Engineer: The target is the ricin B lectin domain-containing protein from Rhizoctonia solani: MGIEPGLYNINNGNNNYAMMMYANNAENIPIVCVPNPNGQTQFTVEESGKGTNRYIIKSDVFKYNVGAAPDNLQKQDYPFTSLEEFEWSIEPAGTDLYKIHIPNMDAYWFLPDGPSETRILIQGAQGRPAEIWKMVKVDTKKSKSYRTHGGKIYLR

The starting minibinder is: MDDEDYIRLALKALNLDIKDDMDIHMFEDEEDGKITYYLLIILSDGRVRHAVITDGEVKIKEYN

Computed backbone of the complex, before any changes:
């Protein structure tokens, strides 16, 4: 059964959460992993409507999508920030566990060993534990956005 | 304390001026009966600041 649309932290093993690093003018920035969830690790997962288990992954806070370059994987072998929507396959791999890949390609999210802010890679499947992602749902009732302007605080 | 109080507390701890334009994403998490507030603050030049507030105490976390 496919993943329910919603807001998620995307976890890879113990204490590795996908994170969108920059907010403004930040296209083509690799998606990285950090040890703890925070406001930059929350991603909206929506159905694309174009096929079974097909989704858009994005940040509503930063107004960027998670994209890839299928025609340029030799040089850009990582998911990155994009102003354009990109369709991902998110396929079940156990309870709350998934594999994330470029549709119809042997091109899966994989987190190599590394320090904080190691980037996620896109590689062919090799059956490695680091190809499995836990999608941890975030309660959206407890999230609000504000703007400051001219010394005042506005609810958005 | 309401959301605006937490926002002002976080801005003070981060030495940020409320007169400046900022986008603020605020969310809360409850664990063991204790509520922690997380603030993600996006500055007008795109820099990001974080504040974590538990029991009125602000901790500043830095990410790039």
């Amino acid at each position: 059964m496919g993943i329910e649309p919603g807001l998620y932290n995307i976890n890879n093993g113990n204490n590795n959460y996908a994170m969108m690093m920059y907010a403004n003018n930040a296209e083509n920035i690799p998606i990285v992993c950090v040890p703890n969830p925070n406001g930059q690790t929350q991603f909206t997962v929506e159905e694309s409507g174009k096929g079974t288990n097909r989704y858009i992954i994005k940040s509503d806070v930063f107004k960027y999508n998670v994209g890839a370059a299928p025609d340029n994987l030799q040089k850009q072998d990582y998911p990155f920030t994009s102003l354009e929507e990109f369709e991902w396959s998110i396929e079940p791999a156990g309870t709350d566990l998934y594999k994330i890949h470029i549709p119809n390609m042997d091109a899966y999210w994989f987190l190599p060993d590394g320090p904080s802010e190691t980037r996620i890679l896109i590689q062919g499947a090799q059956g490695r534990p680091a190809e499995i992602w836990k999608m941890v749902k975030v309660d959206t009732k407890k999230s609000k956005s504000y703007r400051t302007h001219g010394g005042k605080i506005y609810l958005r | 304390m309401d959301d605006e109080d937490y926002i002002r507390l976080a801005l003070k701890a981060l030495n940020l001026d409320i007169k400046d334009d900022m986008d603020i994403h605020m969310f809360e998490d409850e664990e063991d009966g204790k509520i922690t507030y997380y603030l993600l603050i996006i500055l007008s030049d795109g820099r990001v600041r974080h504040a974590v507030i538990t029991d009125g105490e602000v901790k500043i976390k830095e990410y790039n």

Analyst: All structures and binding effects here are computed estimates, untested by experiment.

Engineer: The first mutant has M to Y at position 22 and D to E at position 45. The binder's first-strand M22 pairs backbones with target T148 and packs against it; loop residue D45 grazes target N24. Would binding be unaffected?

Analyst: No, predicted binding rises, and this becomes the baseline. Y22 keeps those contacts, while E45 has no steady partner. The ring may suit the strand, but the contacts don't explain the gain.

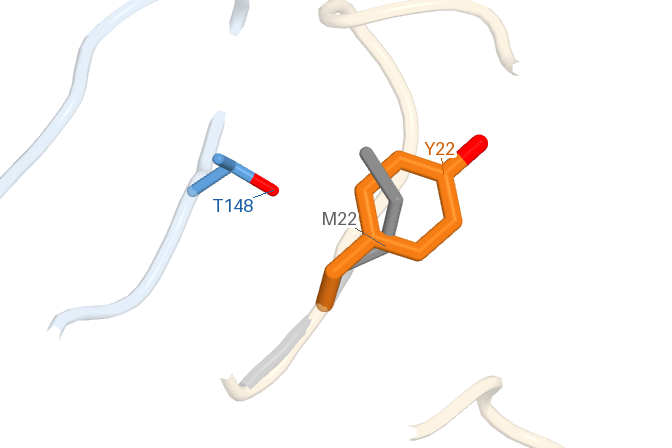
M to Y at position 22 beside target T148, with old side chains gray, new ones orange and target residues blue. Only one of the repeated predictions is pictured each time, with dashes for its possible hydrogen bonds; the description keeps to bonds found in a majority of the models.

Engineer: Next come D to N at position 21 and I to T at position 42. Loop residue D21 salt-bridges target R147 and hydrogen-bonds to target H149; second-strand I42 rests against target F62. Is this a poorer binder?

Analyst: Yes, it is predicted to be poorer. Neutral N21 keeps the hydrogen bond but loses the salt bridge, and the smaller, polar T42 leaves target F62. Either loss could matter.

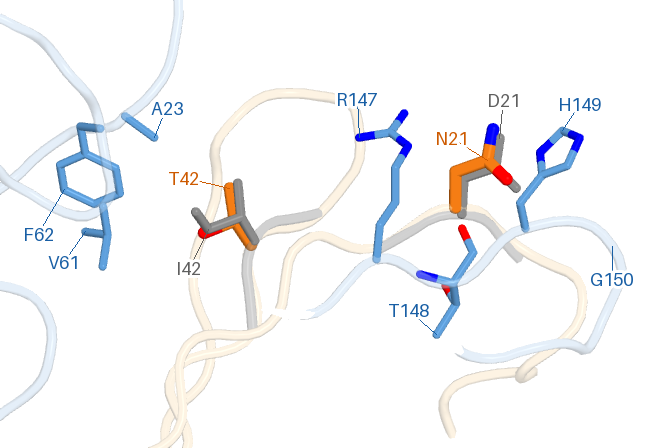
D to N at position 21 and I to T at position 42, with target F62, R147 and H149.

Engineer: Characterise E to R at position 28 with K to F at position 61. First-strand E28 pairs backbones with target K142 and packs against it; fourth-strand K61 brushes target N36.

Analyst: Neutral in the prediction, so the baseline stays. R28 keeps the backbone bond without the packing, and F61 finds no lasting contact. Backbone pairing probably explains why the charge reversal is tolerated.

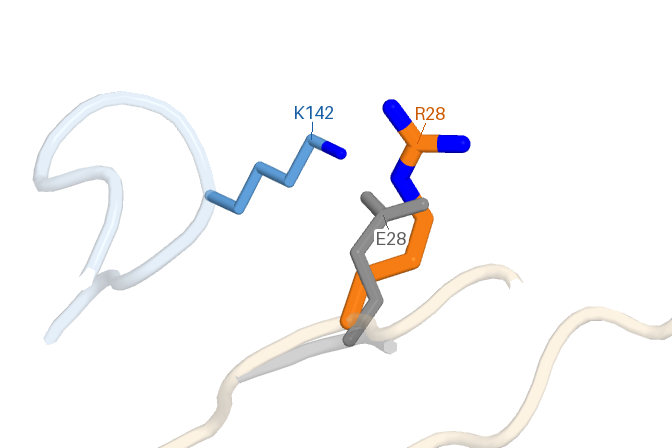
E to R at position 28 beside target K142.

Engineer: Would F to P at position 27 and L to F at position 40 leave binding unchanged? First-strand F27 contacts target N38 and S143; second-strand L40 touches target G39, Q40 and V61.

Analyst: No, modelled binding drops sharply. P27 shifts to target G39 and V61, F40 trades target G39 for F62, and binder I42 and H50 lose contacts. Proline may distort the strand, and the larger F40 may crowd its neighbours.

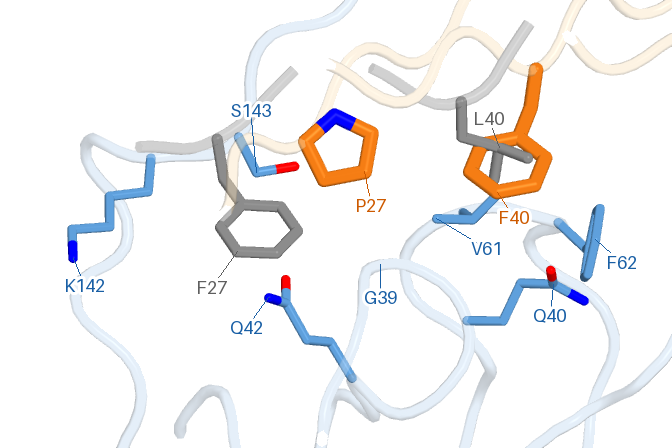
F to P at position 27 and L to F at position 40, with target G39, Q40, V61 and F62.

Engineer: Does D to K at position 20 with I to V at position 24 bind more poorly? Loop residue D20 bonds to target T148 through its backbone; first-strand I24 pairs with and packs against target Y146.

Analyst: No, predicted binding is equivalent, and the baseline stands. Both replacements keep those contacts, likely because backbone bonds survive and valine resembles isoleucine. New binder bonds to target G150 and G151 bring no net benefit.

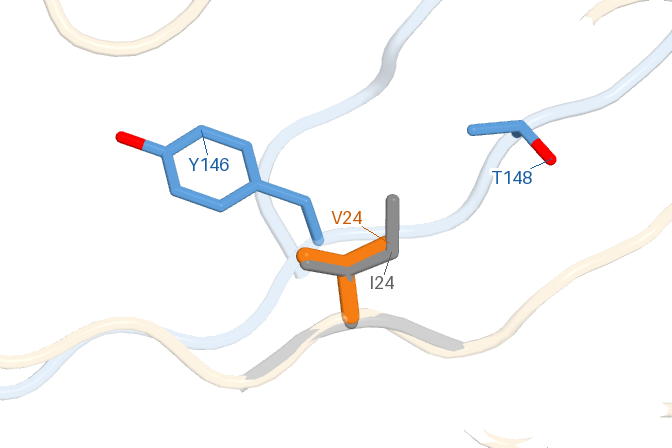
I to V at position 24, with target Y146 and T148.

Engineer: What is the effect of H to R at position 25 with Y to E at position 63? First-strand H25 touches target V61, and Y63, near the binder's end, lies against target M19 and V34.

Analyst: Unfavourable: computed binding suffers. R25 gains a salt bridge to target D60 and a hydrogen bond to target S145, but E63 disengages. The new bonds apparently cannot replace the lost ring packing.

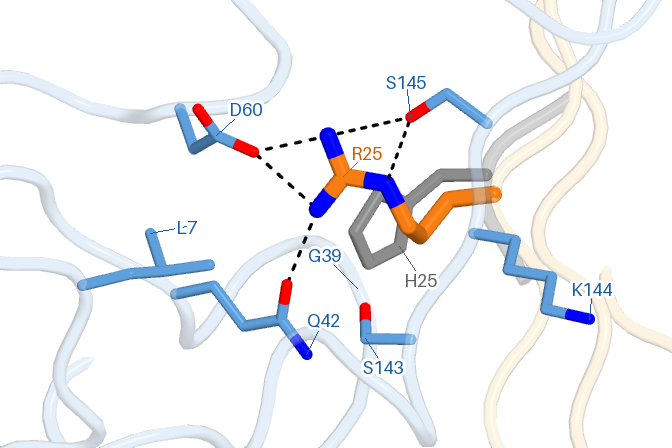
H to R at position 25, with target D60 and S145.

Engineer: Is binding indifferent to H to F at position 25 with I to R at position 42? The original residues touch target V61 and F62, respectively.

Analyst: No, it is predicted to fall steeply. F25 still meets target V61, but R42 leaves target F62 for K63. Like charges may repel there, and phenylalanine lacks histidine's hydrogen-bonding groups.

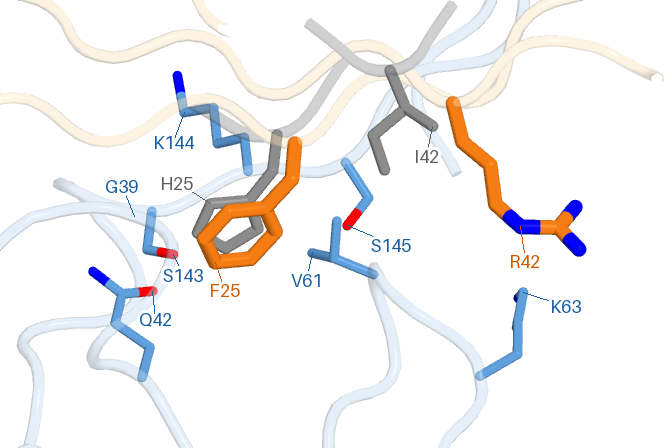
H to F at position 25 and I to R at position 42, with target V61 and K63.

Engineer: Is F to S at position 27 with Y to M at position 63 weaker? F27 contacts target N38 and S143, and Y63 covers target M19 and V34.

Analyst: Yes, weaker in the model. S27 retains only target S143, while M63 skims target M19, Q40 and E117. Both sites may need an aromatic ring's breadth.

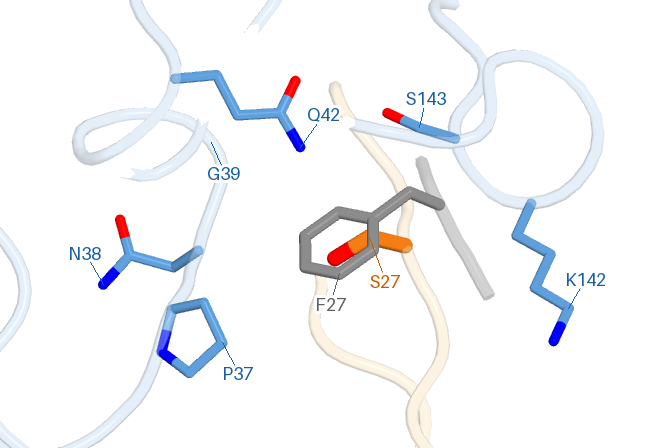
F to S at position 27, with target N38 and S143.

Engineer: Characterise D to W at position 23 with H to Q at position 50. First-strand D23 salt-bridges target R147; third-strand H50 packs against target N38 and Q40, hydrogen-bonding to the latter.

Analyst: Strongly unfavourable for predicted binding. W23 leans on target V61 and R156, and Q50 only grazes target N38. Added bulk seems a poor exchange for the charge pair and histidine's fit.

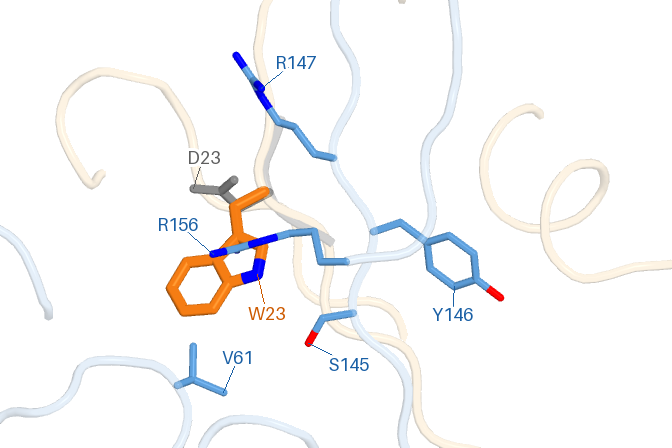
D to W at position 23, with target V61, R147 and R156.

Engineer: Would binding stay level with H to F at position 25 and L to Q at position 40? H25 touches target V61, as does L40, which also meets target G39 and Q40.

Analyst: No, a large drop is predicted. F25 packs more widely, and binder Q40 hydrogen-bonds to target G39 and Q40 but leaves V61. Polarity may be costly beside that valine, though the phenylalanine could also be responsible.

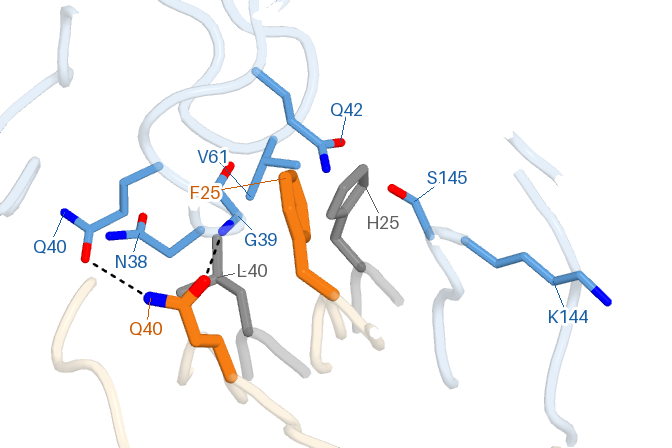
H to F at position 25 and L to Q at position 40, with target G39, Q40 and V61.

Engineer: In the helix, does D to Y at position 3 with I to L at position 7 bind less well? D3 salt-bridges target K144 and hydrogen-bonds to target Y146; I7 nestles against target Y146 and I153.

Analyst: Yes, expected binding is poorer. L7 keeps its partners, whereas Y3 scarcely reaches either of its own. The lost polar bonds are the likelier cause.

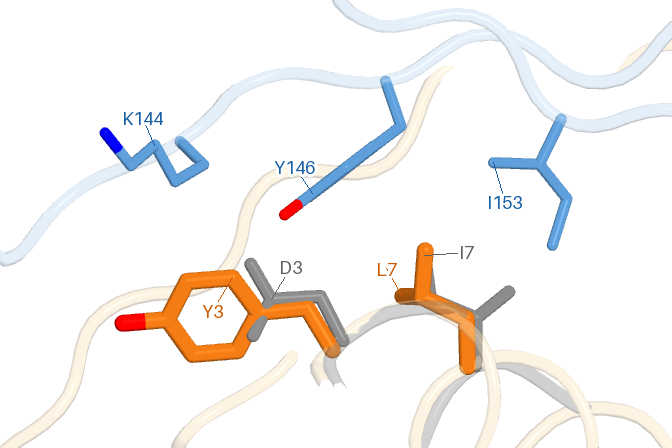
D to Y at position 3 and I to L at position 7, with target K144, Y146 and I153.

Engineer: How about V to S at position 48 with N to W at position 64? Third-strand V48 touches target F62; terminal N64 brushes target M21, Y22 and Q40.

Analyst: Predicted binding suffers. S48 hydrogen-bonds to target Q40, and W64 reaches target V34 and N38, while binder H50 loses target N38. Giving up nonpolar packing or displacing the histidine could explain it.

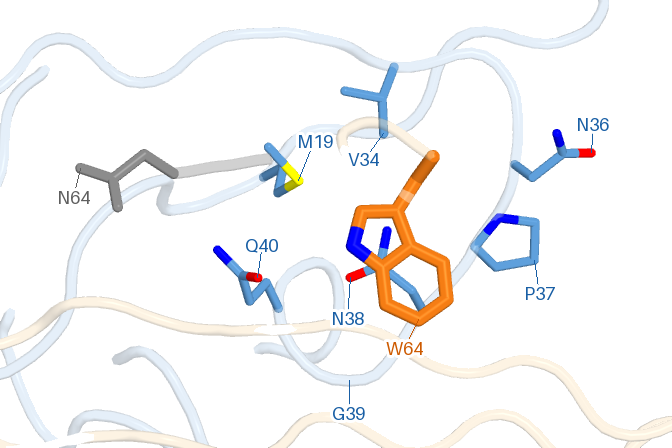
N to W at position 64 near target V34 and N38, with the old binder laid onto the new pose.

Engineer: Would D to I at position 3 and Y to I at position 22 leave binding alone? D3 bonds to target K144 and Y146, and binder Y22 pairs with target T148.

Analyst: No, modelled binding drops. I22 preserves its contacts, but I3 merely packs against target Y146, and binder I24 and I42 lose packing. This again suggests that the aspartate matters.

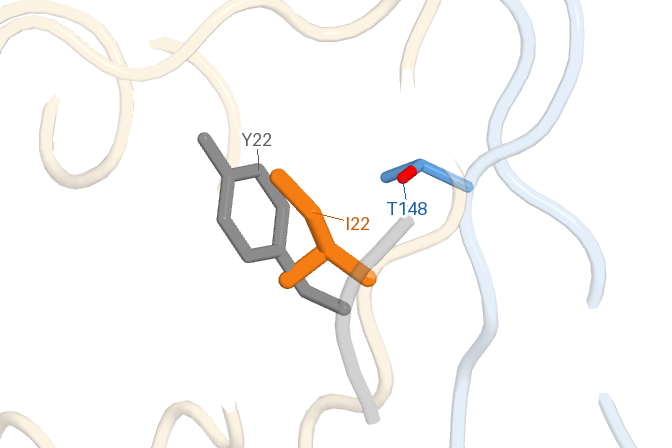
Y to I at position 22 beside target T148.

Engineer: Is K to I at position 19 with Y to K at position 63 a poorer binder? Loop residue K19 grazes target G150 and G151; Y63 covers target M19 and V34.

Analyst: Yes, poorer by prediction. I19 gains a backbone bond to target G150, but K63 makes no stable contact. Every mutant replacing Y63 has fared worse, suggesting that the nonpolar patch prefers the ring, though each carries another substitution.

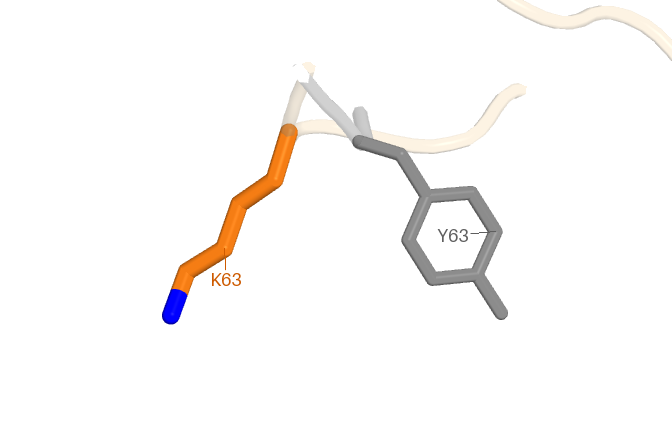
Y to K at position 63, with the old binder laid onto the new pose and no target residue close enough to draw.

Engineer: Characterise I to V at position 24 with T to V at position 36. I24 pairs with and packs against target Y146; second-strand T36 has no steady target contact.

Analyst: Favourable: predicted binding improves, and both substitutions join the baseline. V24 keeps its contacts, V36 stays off the target, and binder F27 gains target P37. Since V24 appeared in a neutral mutant, V36 may help by firming the sheet, but neither is tested alone.

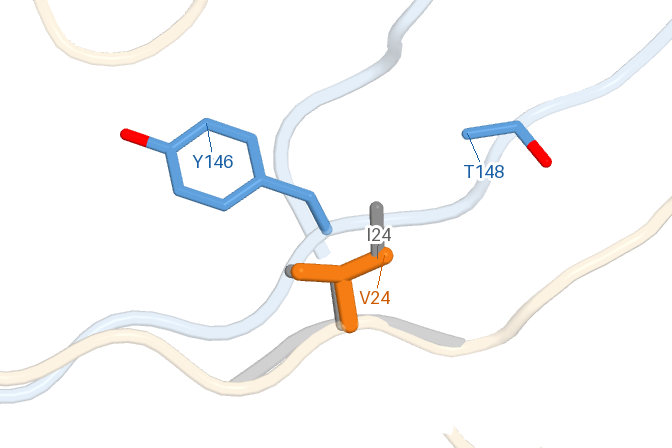
I to V at position 24, with target Y146 and T148.

Engineer: Is binding unaffected by H to K at position 25 with E to T at position 62? H25 now packs against target G39 and V61 and hydrogen-bonds to target Q42 and S143. Loop residue E62 brushes target E117.

Analyst: No, computed binding falls greatly. K25 keeps those hydrogen bonds and salt-bridges target D60, but loses target G39; T62 has no regular partner. A flexible chain may fill this site less well than a ring.

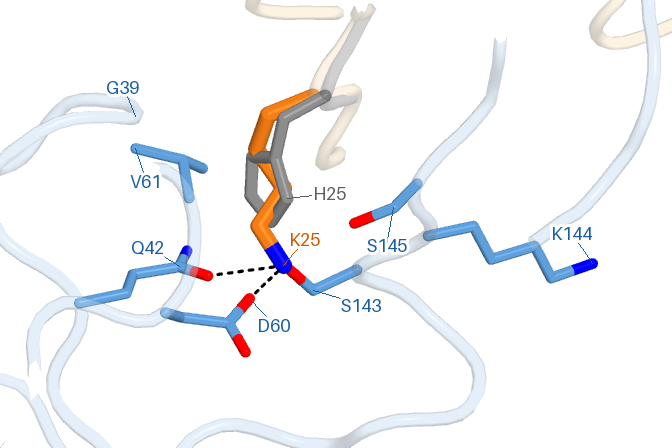
H to K at position 25, with target G39, Q42, D60, V61 and S143.

Engineer: Is H to K at position 25 with E to K at position 31 weaker than the baseline? H25 has the contacts just described; first-strand E31 has no steady ones.

Analyst: Yes, predicted to be much weaker. K25 bonds to target D60 and S143 but loses the packing, and K31 stays unengaged. The substitution shared with the previous mutant is the likely cause.

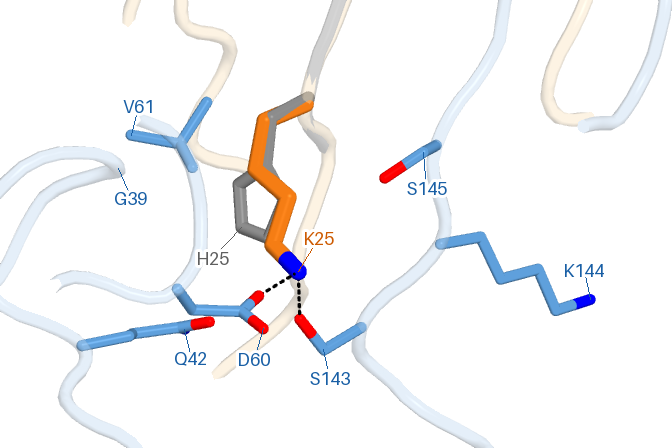
H to K at position 25, with target D60, V61 and S143.

Engineer: Which design is best overall, and what does this target want?

Analyst: The best carries Y22, V24, V36 and E45, and is predicted to bind far better than the start: MDDEDYIRLALKALNLDIKDDYDVHMFEDEEDGKIVYYLLIILSEGRVRHAVITDGEVKIKEYN

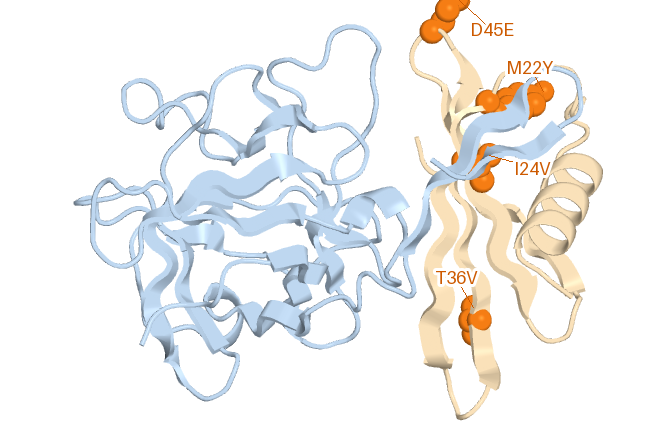
The final complex, with the target pale blue, the binder pale orange and changed side chains as orange spheres.

Analyst: The predictions favour a binder strand, positions 22 to 28, paired with target K142 through T148. Position 24 accepts valine or isoleucine, while 25 favours histidine, probably because it is both compact and polar. Binder D3, D21 and D23 supply acidic partners for target K144 and R147.

They also favour nonpolar binder residues at 7, 40, 42 and 48, facing target Y146, I153, V61, F62 and Y22, and rings at binder F27, H50 and Y63 against target P37, N38, Q40, M19 and V34. Because substitutions come in pairs, these preferences are inferences. Avoid proline in the pairing strand, removing those acids, and trading snug packing for a new polar bond.